The target is the type II toxin-antitoxin system death-on-curing family toxin from Rhizobium meliloti: MTTEPVWVSLDHATRINKRILEGTPENHFVRDIAALEAGIDRPKNRFHIARLTRLPVLATHLIYGVGKAHAFEQGNKRTAWLLARYFLELNGYTLRYPHDDRRRSAMQLELAKLVERLMSDDAAFEPLAEEIDAHLVIRRG
The starting design, an 89-residue minibinder, is: MSYEEKVVKGENKIKKKMVKVLKESKNKKELKKGLKVLYKEFLKFSKNLREVVKDEVLEQLMDFLVKEYRKLKKEGKLSFFADEDEEEQ

Predicted structure:
């Protein structure tokens, strides 16, 4: 019935953090490797132990785990978000934004606000998972 | 002007420059140089955007660049054979 997702790795997270800081004065630096590994492993643990199988929920746990770990010196929220996007894509899905530019920009802002809110307010978890789910589509090609 | 309108205006400005760089670059080195300049412009444009927003805007711009490259290649409108996108190369 439910196929185990393809999980993201420490290497994926560190390459994303390096990439987003490229061309800026900020340095890629992992402050706490153990915390990063725990954050990355969170959705896998929730899948196996709590039997959470829905990809939007698992992606939100990944954002929560990596973002809250604060294991990078810079770019923790951005890395957590992009890593979750990559997790979904590895599992055959992507986010589809509205074609209308203004609606697309509004959706991008809403997702960003929910990610930010999740870092300080666990009540943002379900709204974020629902927003991801509402826009998740099967990835082509 | 609303927040969304300001963001879209800035995106469109960069998109227009991307098309120009694709059409006018005469070789791989010239293309990479033009895209590096545009990445610096993106960094300036995105400075005041929220963190996650800037990543989504960048991904959208990169997707536009790739699609435009493929479109121009298929139509025979590239002045040379070019590599994929503006990532680190």
């Amino acid at each position: 019935m439910t196929t185990e997702p393809v999980w993201v790795s420490l290497d994926h997270a560190t390459r994303i953090n390096k990439r987003i800081l490229e061309g800026t004065p900020e340095n890629h630096f992992v402050r706490d490797i153990a915390a990063l590994e725990a954050g990355i492993d969170r959705p896998k643990n929730r899948f196996h132990i709590a039997r959470l199988t829905r990809l939007p929920v698992l992606a939100t746990h990944l954002i929560y785990g990596v973002g809250k770990a604060h294991a990078f010196e810079q770019g923790n929220k951005r890395t957590a978000w992009l890593l979750a996007r990559y997790f979904l894509e590895l599992n055959g899905y992507t986010l589809r934004y509205p074609h209308d530019d203004r609606r697309r920009s509004a959706m991008q802002l809403e997702l960003a606000k929910l990610v930010e809110r999740l870092m300080s307010d666990d009540a943002a978890f379900e709204p974020l998972a629902e927003e991801i789910d509402a826009h998740l589509v099967i990835r082509r090609g | 002007m609303s927040y969304e309108e300001k963001v879209v205006k800035g995106e469109n400005k960069i998109k227009k420059k991307m098309v120009k760089v694709l059409k006018e670059s005469k070789n791989k080195k010239e293309l990479k140089k033009g895209l590096k300049v545009l990445y610096k412009e993106f960094l300036k444009f995105s400075k005041n955007l929220r963190e996650v927003v800037k990543d989504e805007v960048l991904e959208q711009l990169m997707d536009f660049l790739v699609k435009e490259y493929r479109k121009l290649k298929k139509e025979g409108k590239l002045s040379f054979f070019a590599d994929e996108d503006e990532e680190e190369q």
Every structure and binding outcome described here comes from a structure prediction model; none of it has been measured in an assay.

Following E11R + L43V + V57I + E88T, this binder is predicted to bind the target much less tightly, and the starting design stays the incumbent. Glu11, on the binder's helix 1, forms a salt bridge with the target's Arg104. On helix 2, Leu43 packs against the target's Thr24, while Val57 on helix 3 only grazes Gln108 and Glu88 on helix 4 has no lasting contact. The model no longer places the variant dependably on the target. A likely contributor is E11R, which sets a positive charge opposite an arginine.

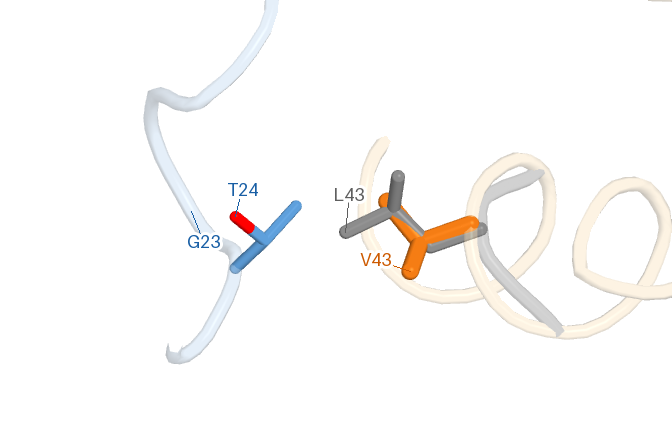
L43V in close-up near the target's Gly23 and Thr24, with the old side chain in gray, the new one in orange and the target in blue, laid onto the earlier design's pose. These views use one predicted model apiece and draw its polar contacts as dashes; the description keeps to bonds found in a majority of the models.

E4R + E5Q + Y39L + E88R is expected to weaken binding severely, so the incumbent stands. On helix 1, binder Glu4 packs against the target's Arg102, Ser105 and Ala106, and its neighbor Glu5 forms a salt bridge with Arg102. Tyr39, on helix 2, uses its side chain to hydrogen-bond to the backbone of the target's Glu22. Glu88 makes no steady contact. None of these contacts can be read in the variant, which has no reliable predicted placement. The probable problem is charge: E4R + E5Q takes two acids away from an arginine-rich stretch of the target.

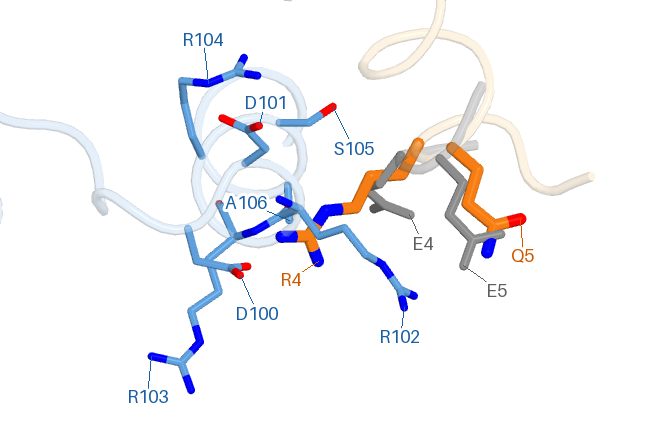
E4R + E5Q beside the target's Arg102, Arg104, Ser105 and Ala106, laid onto the incumbent's pose.

Binding is evaluated computationally for L43K + E51D + E56D + L58F, which is predicted to help it, and this variant becomes the new incumbent. All but position 43 lie on helix 3. Asp51 still packs against the target's Arg78 but loses the salt bridge Glu51 made with Lys77. Asp56 keeps its hydrogen bonds to Trp81 and Tyr97 and its salt bridge with Arg85, with less packing than Glu56 had. Lys43 only brushes Thr24, and position 58 has no steady contact before or after. Elsewhere, binder Arg50 gains packing on Leu109 and Ala112, while Tyr39 loses its hydrogen bond. These contacts do not clearly account for the gain, and the four mutations cannot be separated.

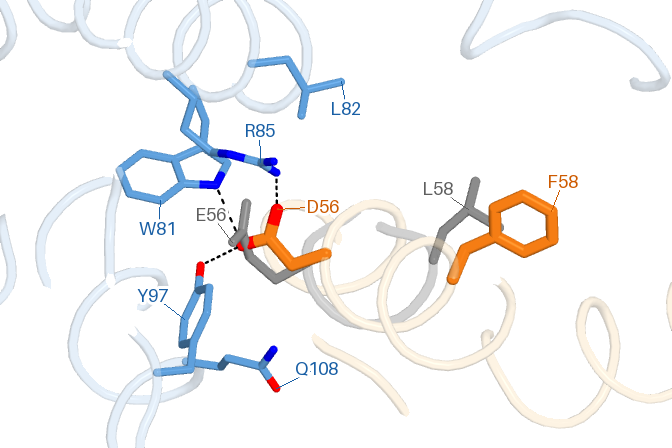
E56D + L58F with the target's Trp81, Leu82, Arg85, Tyr97 and Gln108.

When you put E4D + N12R + D51Q + D56N into the binder, predicted affinity for the target falls steeply, and the incumbent is kept. Before the change, Glu4 packs on the target's Ser105 and Ala106, Asn12 on helix 1 lightly touches Asp101, and Asp51 packs on Arg78. Asp56 holds Trp81 and Tyr97 by hydrogen bonds and Arg85 by a salt bridge. The variant gives no trustworthy pose to compare. D56N may matter here, since asparagine is polar but has no charge with which to pair with Arg85.

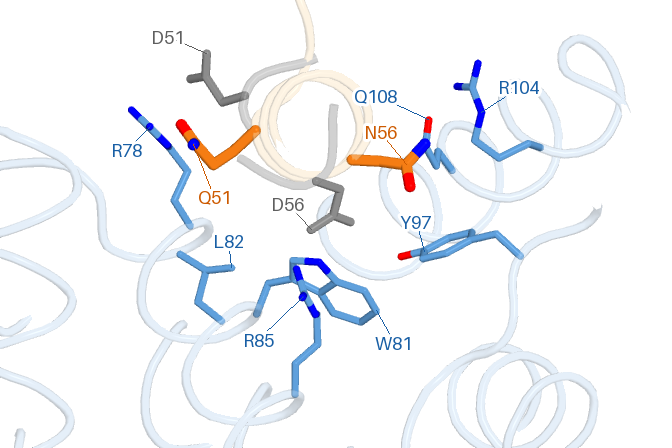
D51Q + D56N near the target's Arg78, Trp81, Arg85 and Tyr97, laid onto the incumbent's pose.

Introduce V7T + R50Y + D56E and what you get is a predicted decline in binding, though not a collapse; the incumbent remains. Position 7, on helix 1, merely grazes the target's Ser105 with either side chain. In the loop before helix 3, Tyr50 packs on Leu109, Ala112, Lys113 and Glu116, replacing an arginine that forms a salt bridge with Glu116 but sits close to the like-charged Lys113. Glu56 retains the hydrogen bonds and salt bridge of Asp56 and adds packing on Trp81, Arg85 and Gln108. With so much contact preserved, the interface offers no clear reason for the decline.

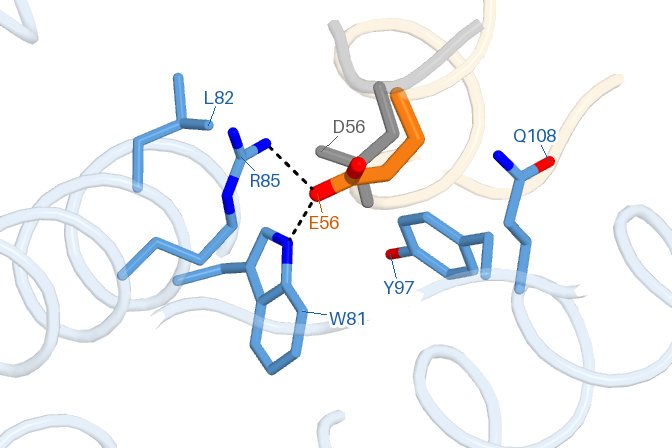
D56E with the target's Trp81, Leu82, Arg85, Tyr97 and Gln108.

If this binder is edited by E5K + R50S + D51A + D56V, it is predicted to bind the target far less strongly, and the incumbent does not change. Glu5 and Asp56 form salt bridges with the target's Arg102 and Arg85, Asp51 packs on Arg78, and Arg50 pairs with Glu116 while packing on Leu109, Ala112 and Lys113. The variant has no dependable pose. A plausible reason is the removal of three acids facing a basic surface, one of them replaced by a lysine.

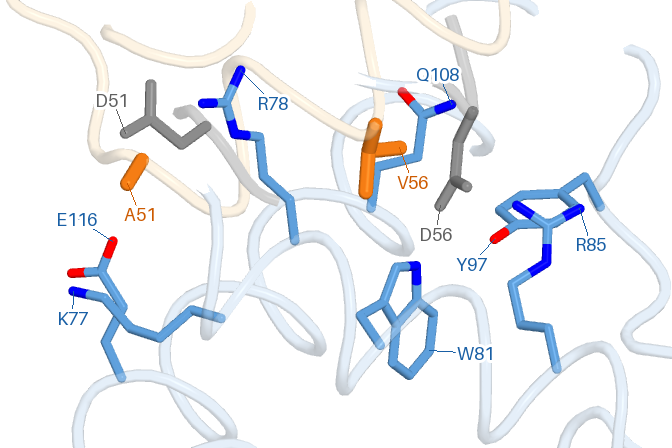
D51A + D56V near the target's Lys77, Arg78, Trp81, Arg85 and Tyr97.

Following Y39K + V52Y + D55W, this binder is predicted to bind the target much less tightly, leaving the incumbent in place. Tyr39 only skims the target's Glu22. On helix 3, Val52 packs among Lys77, Trp81, Ala112 and Val115, and Asp55 forms a salt bridge with Arg78 while packing on Leu82. The model cannot settle on a placement for the variant. Size is a reasonable suspect: tyrosine is much larger than the valine that packs at position 52.

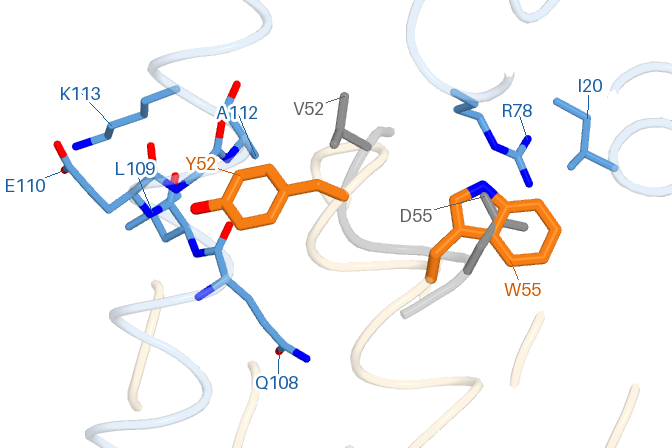
V52Y + D55W near the target's Arg78, Leu109, Leu111 and Ala112, laid onto the incumbent's pose.

R50Y + D55A + D56E is expected to improve binding, and this variant becomes the new incumbent. Tyr50 packs on the target's Leu109, Ala112, Lys113 and Glu116. Ala55 gives up the salt bridge with Arg78 but packs on both Arg78 and Leu82. Glu56 keeps its hydrogen bonds to Trp81 and Tyr97 and its salt bridge with Arg85, now with packing on Arg85, Tyr97 and Gln108. Nearby, Asp51 gains a salt bridge with Lys77, which may contribute, while Glu59 loses one with Arg85. R50Y + D56E also appears in the weaker variant with V7T, so that pair alone does not explain the gain; either D55A or the absence of V7T could make the difference.

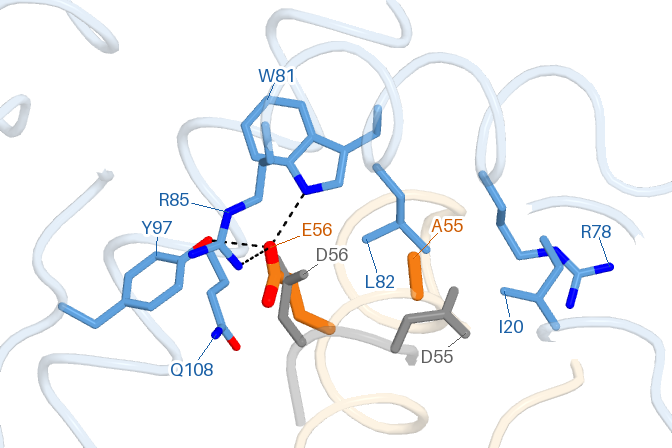
D55A + D56E with the target's Arg78, Trp81, Leu82, Arg85 and Tyr97.

Binding is evaluated computationally for E4L + E5M + V52T, which is predicted to hurt it badly; the incumbent holds. Leu4 still packs on the target's Ser105 and Ala106 and even reaches Leu109. Met5, however, only brushes Arg102, where Glu5 packs and forms a salt bridge. Thr52 keeps Trp81 and Ala112 but loses Val115. The added contact at position 4 does not rescue the variant, perhaps because an uncharged methionine cannot pair with Arg102.

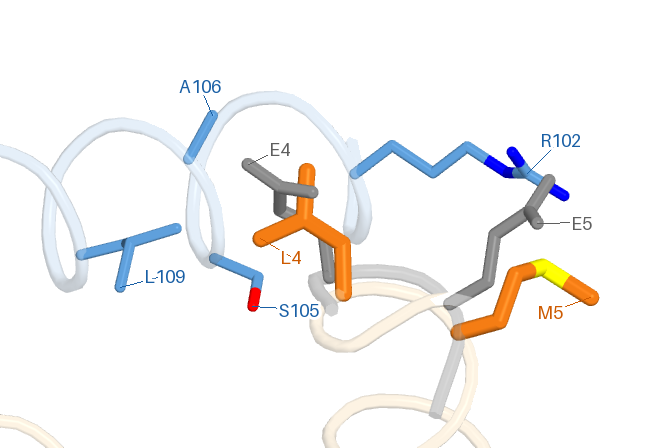
E4L + E5M beside the target's Arg102, Ser105, Ala106 and Leu109.

When you put E5D + A55N + E56M into the binder, predicted affinity for the target falls sharply, and the incumbent is retained. Glu5 pairs with the target's Arg102, Ala55 packs on Arg78 and Leu82, and Glu56 combines hydrogen bonds to Trp81 and Tyr97 with a salt bridge to Arg85. No reliable pose emerges for the variant. E56M is a likely weakness, because methionine is uncharged and cannot replace that salt bridge.

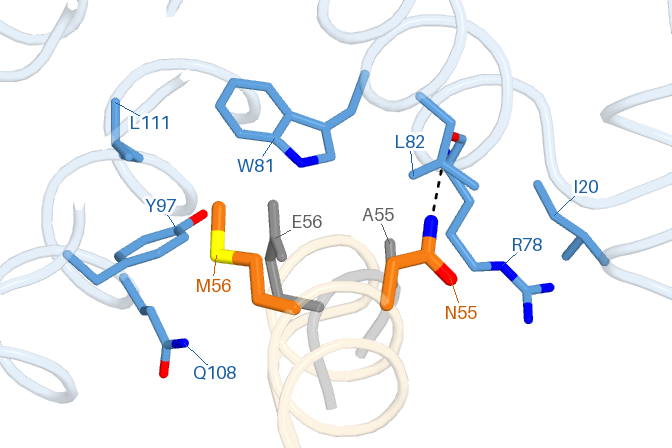
A55N + E56M with the target's Arg78, Trp81, Leu82, Tyr97 and Leu111.

Introduce A55D + E56D + F58M and what you get is a predicted decline in binding, so the incumbent stays. Asp55 forms a salt bridge with the target's Arg78, and Asp56 preserves the polar contacts with Trp81, Tyr97 and Arg85. Phe58, on helix 3, packs on Arg19 and Ile20, whereas Met58 has no steady contact. Asp51 also loses its salt bridge with Lys77, although Glu59 gains one with Arg85. The contacts lost at positions 51 and 58 may outweigh the added charge pairs.

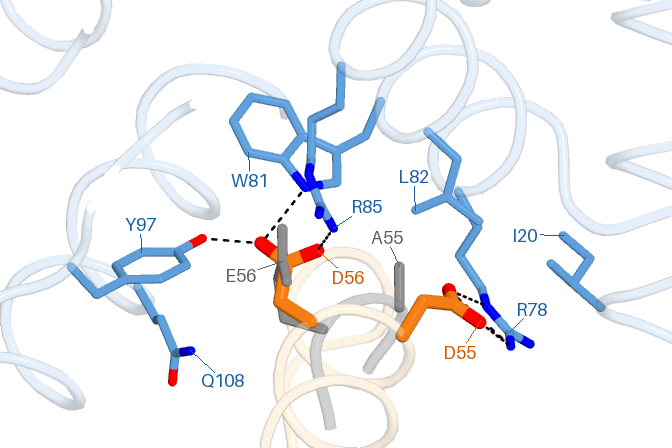
A55D + E56D with the target's Arg78, Trp81, Leu82, Arg85 and Tyr97.

If this binder is edited by E4D + E11M + E59S, it is predicted to bind the target far less strongly, and the incumbent is unchanged. Glu4 packs on the target's Ser105 and Ala106, and Glu11 forms a salt bridge with Arg104. At helix 3, Glu59 pairs with Arg19 and packs on Leu82. The variant is not confidently placed. E11M + E59S leaves two target arginines without their acidic partners, which probably counts against it.

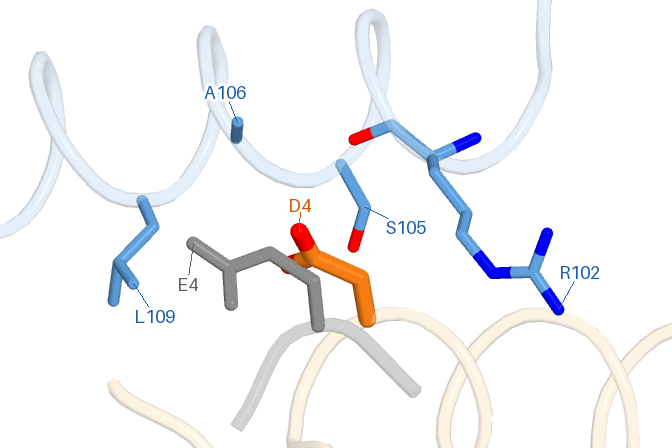
E4D beside the target's Arg102, Ser105, Ala106 and Leu109.

Following V7N + E11D + Y39K + Y50D, this binder is predicted to bind the target much less tightly; the incumbent stands. Val7 and Tyr39 make only light contact, the first with the target's Ser105 and the second with Ile20, Leu21 and Glu22. Glu11 pairs with Arg104, and Tyr50 packs broadly on Leu109, Ala112, Lys113 and Glu116. The model finds no dependable arrangement for the variant. Y50D may be costly because aspartate is too small to replace tyrosine's packing.

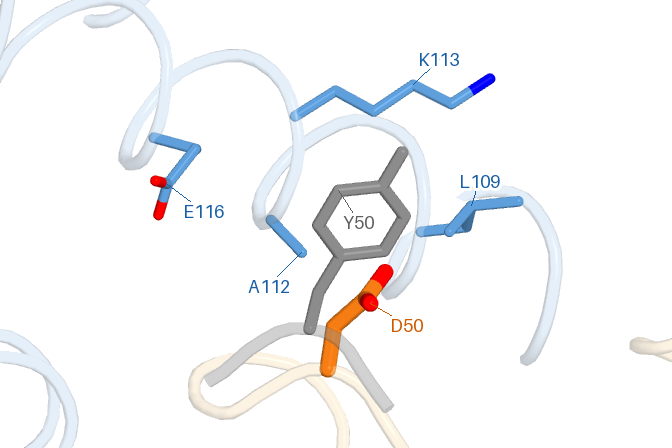
Y50D with the target's Leu109, Ala112, Lys113 and Glu116.

E4R + E5R + F58Y is expected to weaken binding, and the incumbent is kept. Arg4 still packs on the target's Ser105 and Ala106. Arg5 has no steady contact, whereas Glu5 packs on Arg102 and forms a salt bridge with it. Tyr58 only grazes Arg19, Ile20 and Glu22, a looser contact than the packing of Phe58. Like charges at binder position 5 and target Arg102 plausibly push apart.

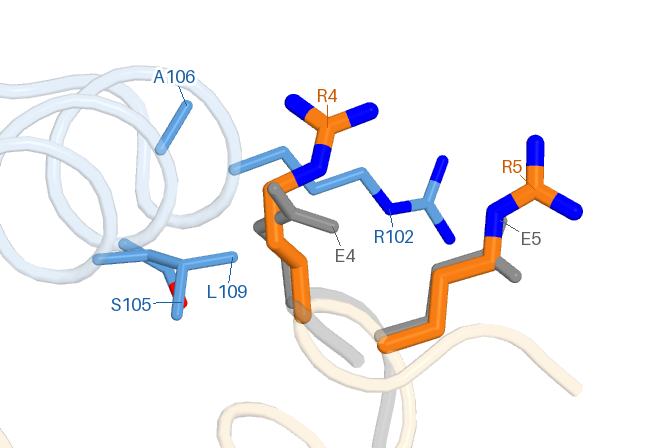
E4R + E5R beside the target's Arg102, Ser105, Ala106 and Leu109.

Binding is evaluated computationally for E11Q + E56M + F58H, which is predicted to hurt it badly, leaving the incumbent in place. Gln11 only touches the target's Arg104 lightly, without the salt bridge. Met56 packs on Trp81, Tyr97, Gln108 and Leu111 but loses Glu56's hydrogen bonds and its salt bridge with Arg85. His58 has no steady contact, unlike Phe58. Glu59 switches its salt bridge from Arg19 to Arg85, and Gln60 loses its hydrogen bond to Arg104. The extra greasy contact at position 56 apparently does not make up for the lost polar ones.

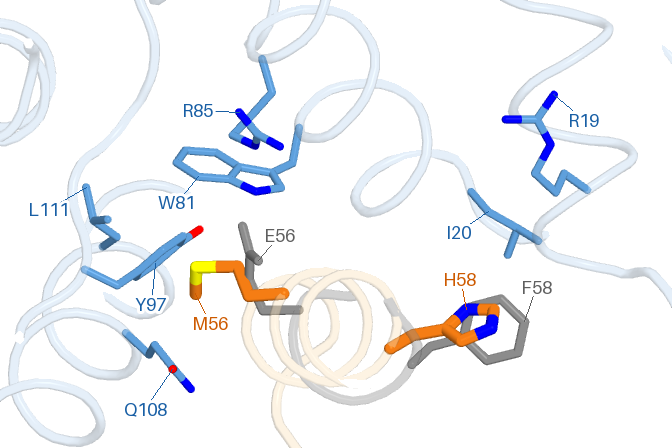
E56M + F58H with the target's Arg19, Ile20, Trp81, Arg85, Tyr97 and Leu111.

When you put Y39F + E56Y + E59L + Q60D into the binder, predicted affinity for the target falls steeply, and the incumbent is retained. Tyr39 makes only light contact. Glu56 pairs with the target's Arg85 and hydrogen-bonds to Trp81 and Tyr97, Glu59 pairs with Arg19, and Gln60 hydrogen-bonds to Arg104 and Gln108. The variant has no trustworthy pose. E56Y + E59L replaces two acids with uncharged side chains, a likely loss opposite arginines.

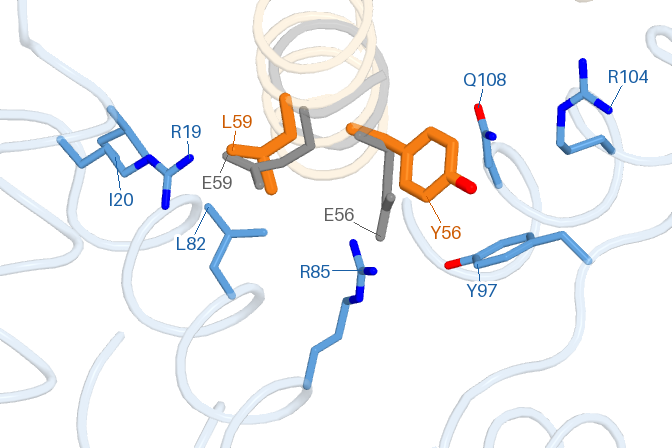
E56Y + E59L with the target's Arg19, Leu82, Arg85, Tyr97 and Gln108.

The best design is therefore the variant that introduced R50Y + D55A + D56E. Relative to the starting design it carries L43K + R50Y + E51D + D55A + L58F, with position 56 back to glutamate, and its predicted binding is far better: MSYEEKVVKGENKIKKKMVKVLKESKNKKELKKGLKVLYKEFKKFSKNLYDVVKAEVFEQLMDFLVKEYRKLKKEGKLSFFADEDEEEQ

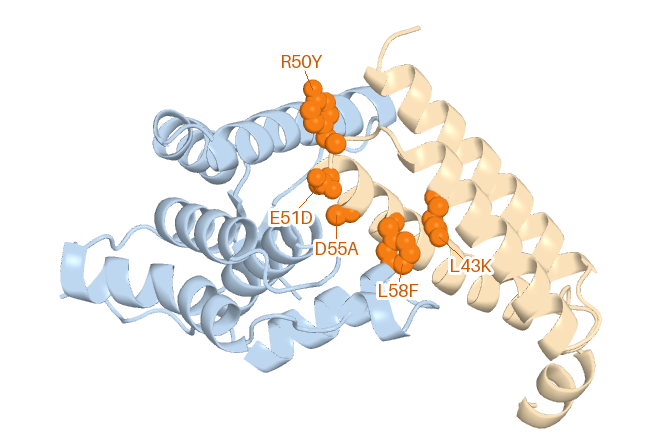
The whole final complex, with the target in pale blue, the binder in pale orange and the side chains that differ from the start as orange spheres.

The predictions favor a binder that meets this target's basic surface with acids and fills the gaps between them with well-sized packing. Position 56 is the clearest case: glutamate and aspartate both appear in incumbents, joining Arg85, Trp81 and Tyr97, while every variant with asparagine, valine, methionine or tyrosine there fares much worse. On helix 1, keep Glu4, Glu5 and Glu11 near Arg102, Ser105, Ala106 and Arg104; no replacement tried there appears in an improved variant, even the shorter aspartate. On helix 3, an acid at position 51 facing Lys77 and Arg78, and Glu59 facing Arg19, also look worth keeping.

For packing, the predictions favor Val52 against Trp81, Ala112 and Val115, Tyr50 across Leu109, Ala112, Lys113 and Glu116, Ala55 against Arg78 and Leu82, and Phe58 on Arg19 and Ile20. Avoid placing positive charge opposite the target's arginines, trading the acid at position 56 for a neutral side chain, or putting a small residue at position 50. Because the mutations always come in groups, these remain preferences for each position rather than isolated effects; position 55 in particular deserves a test on its own.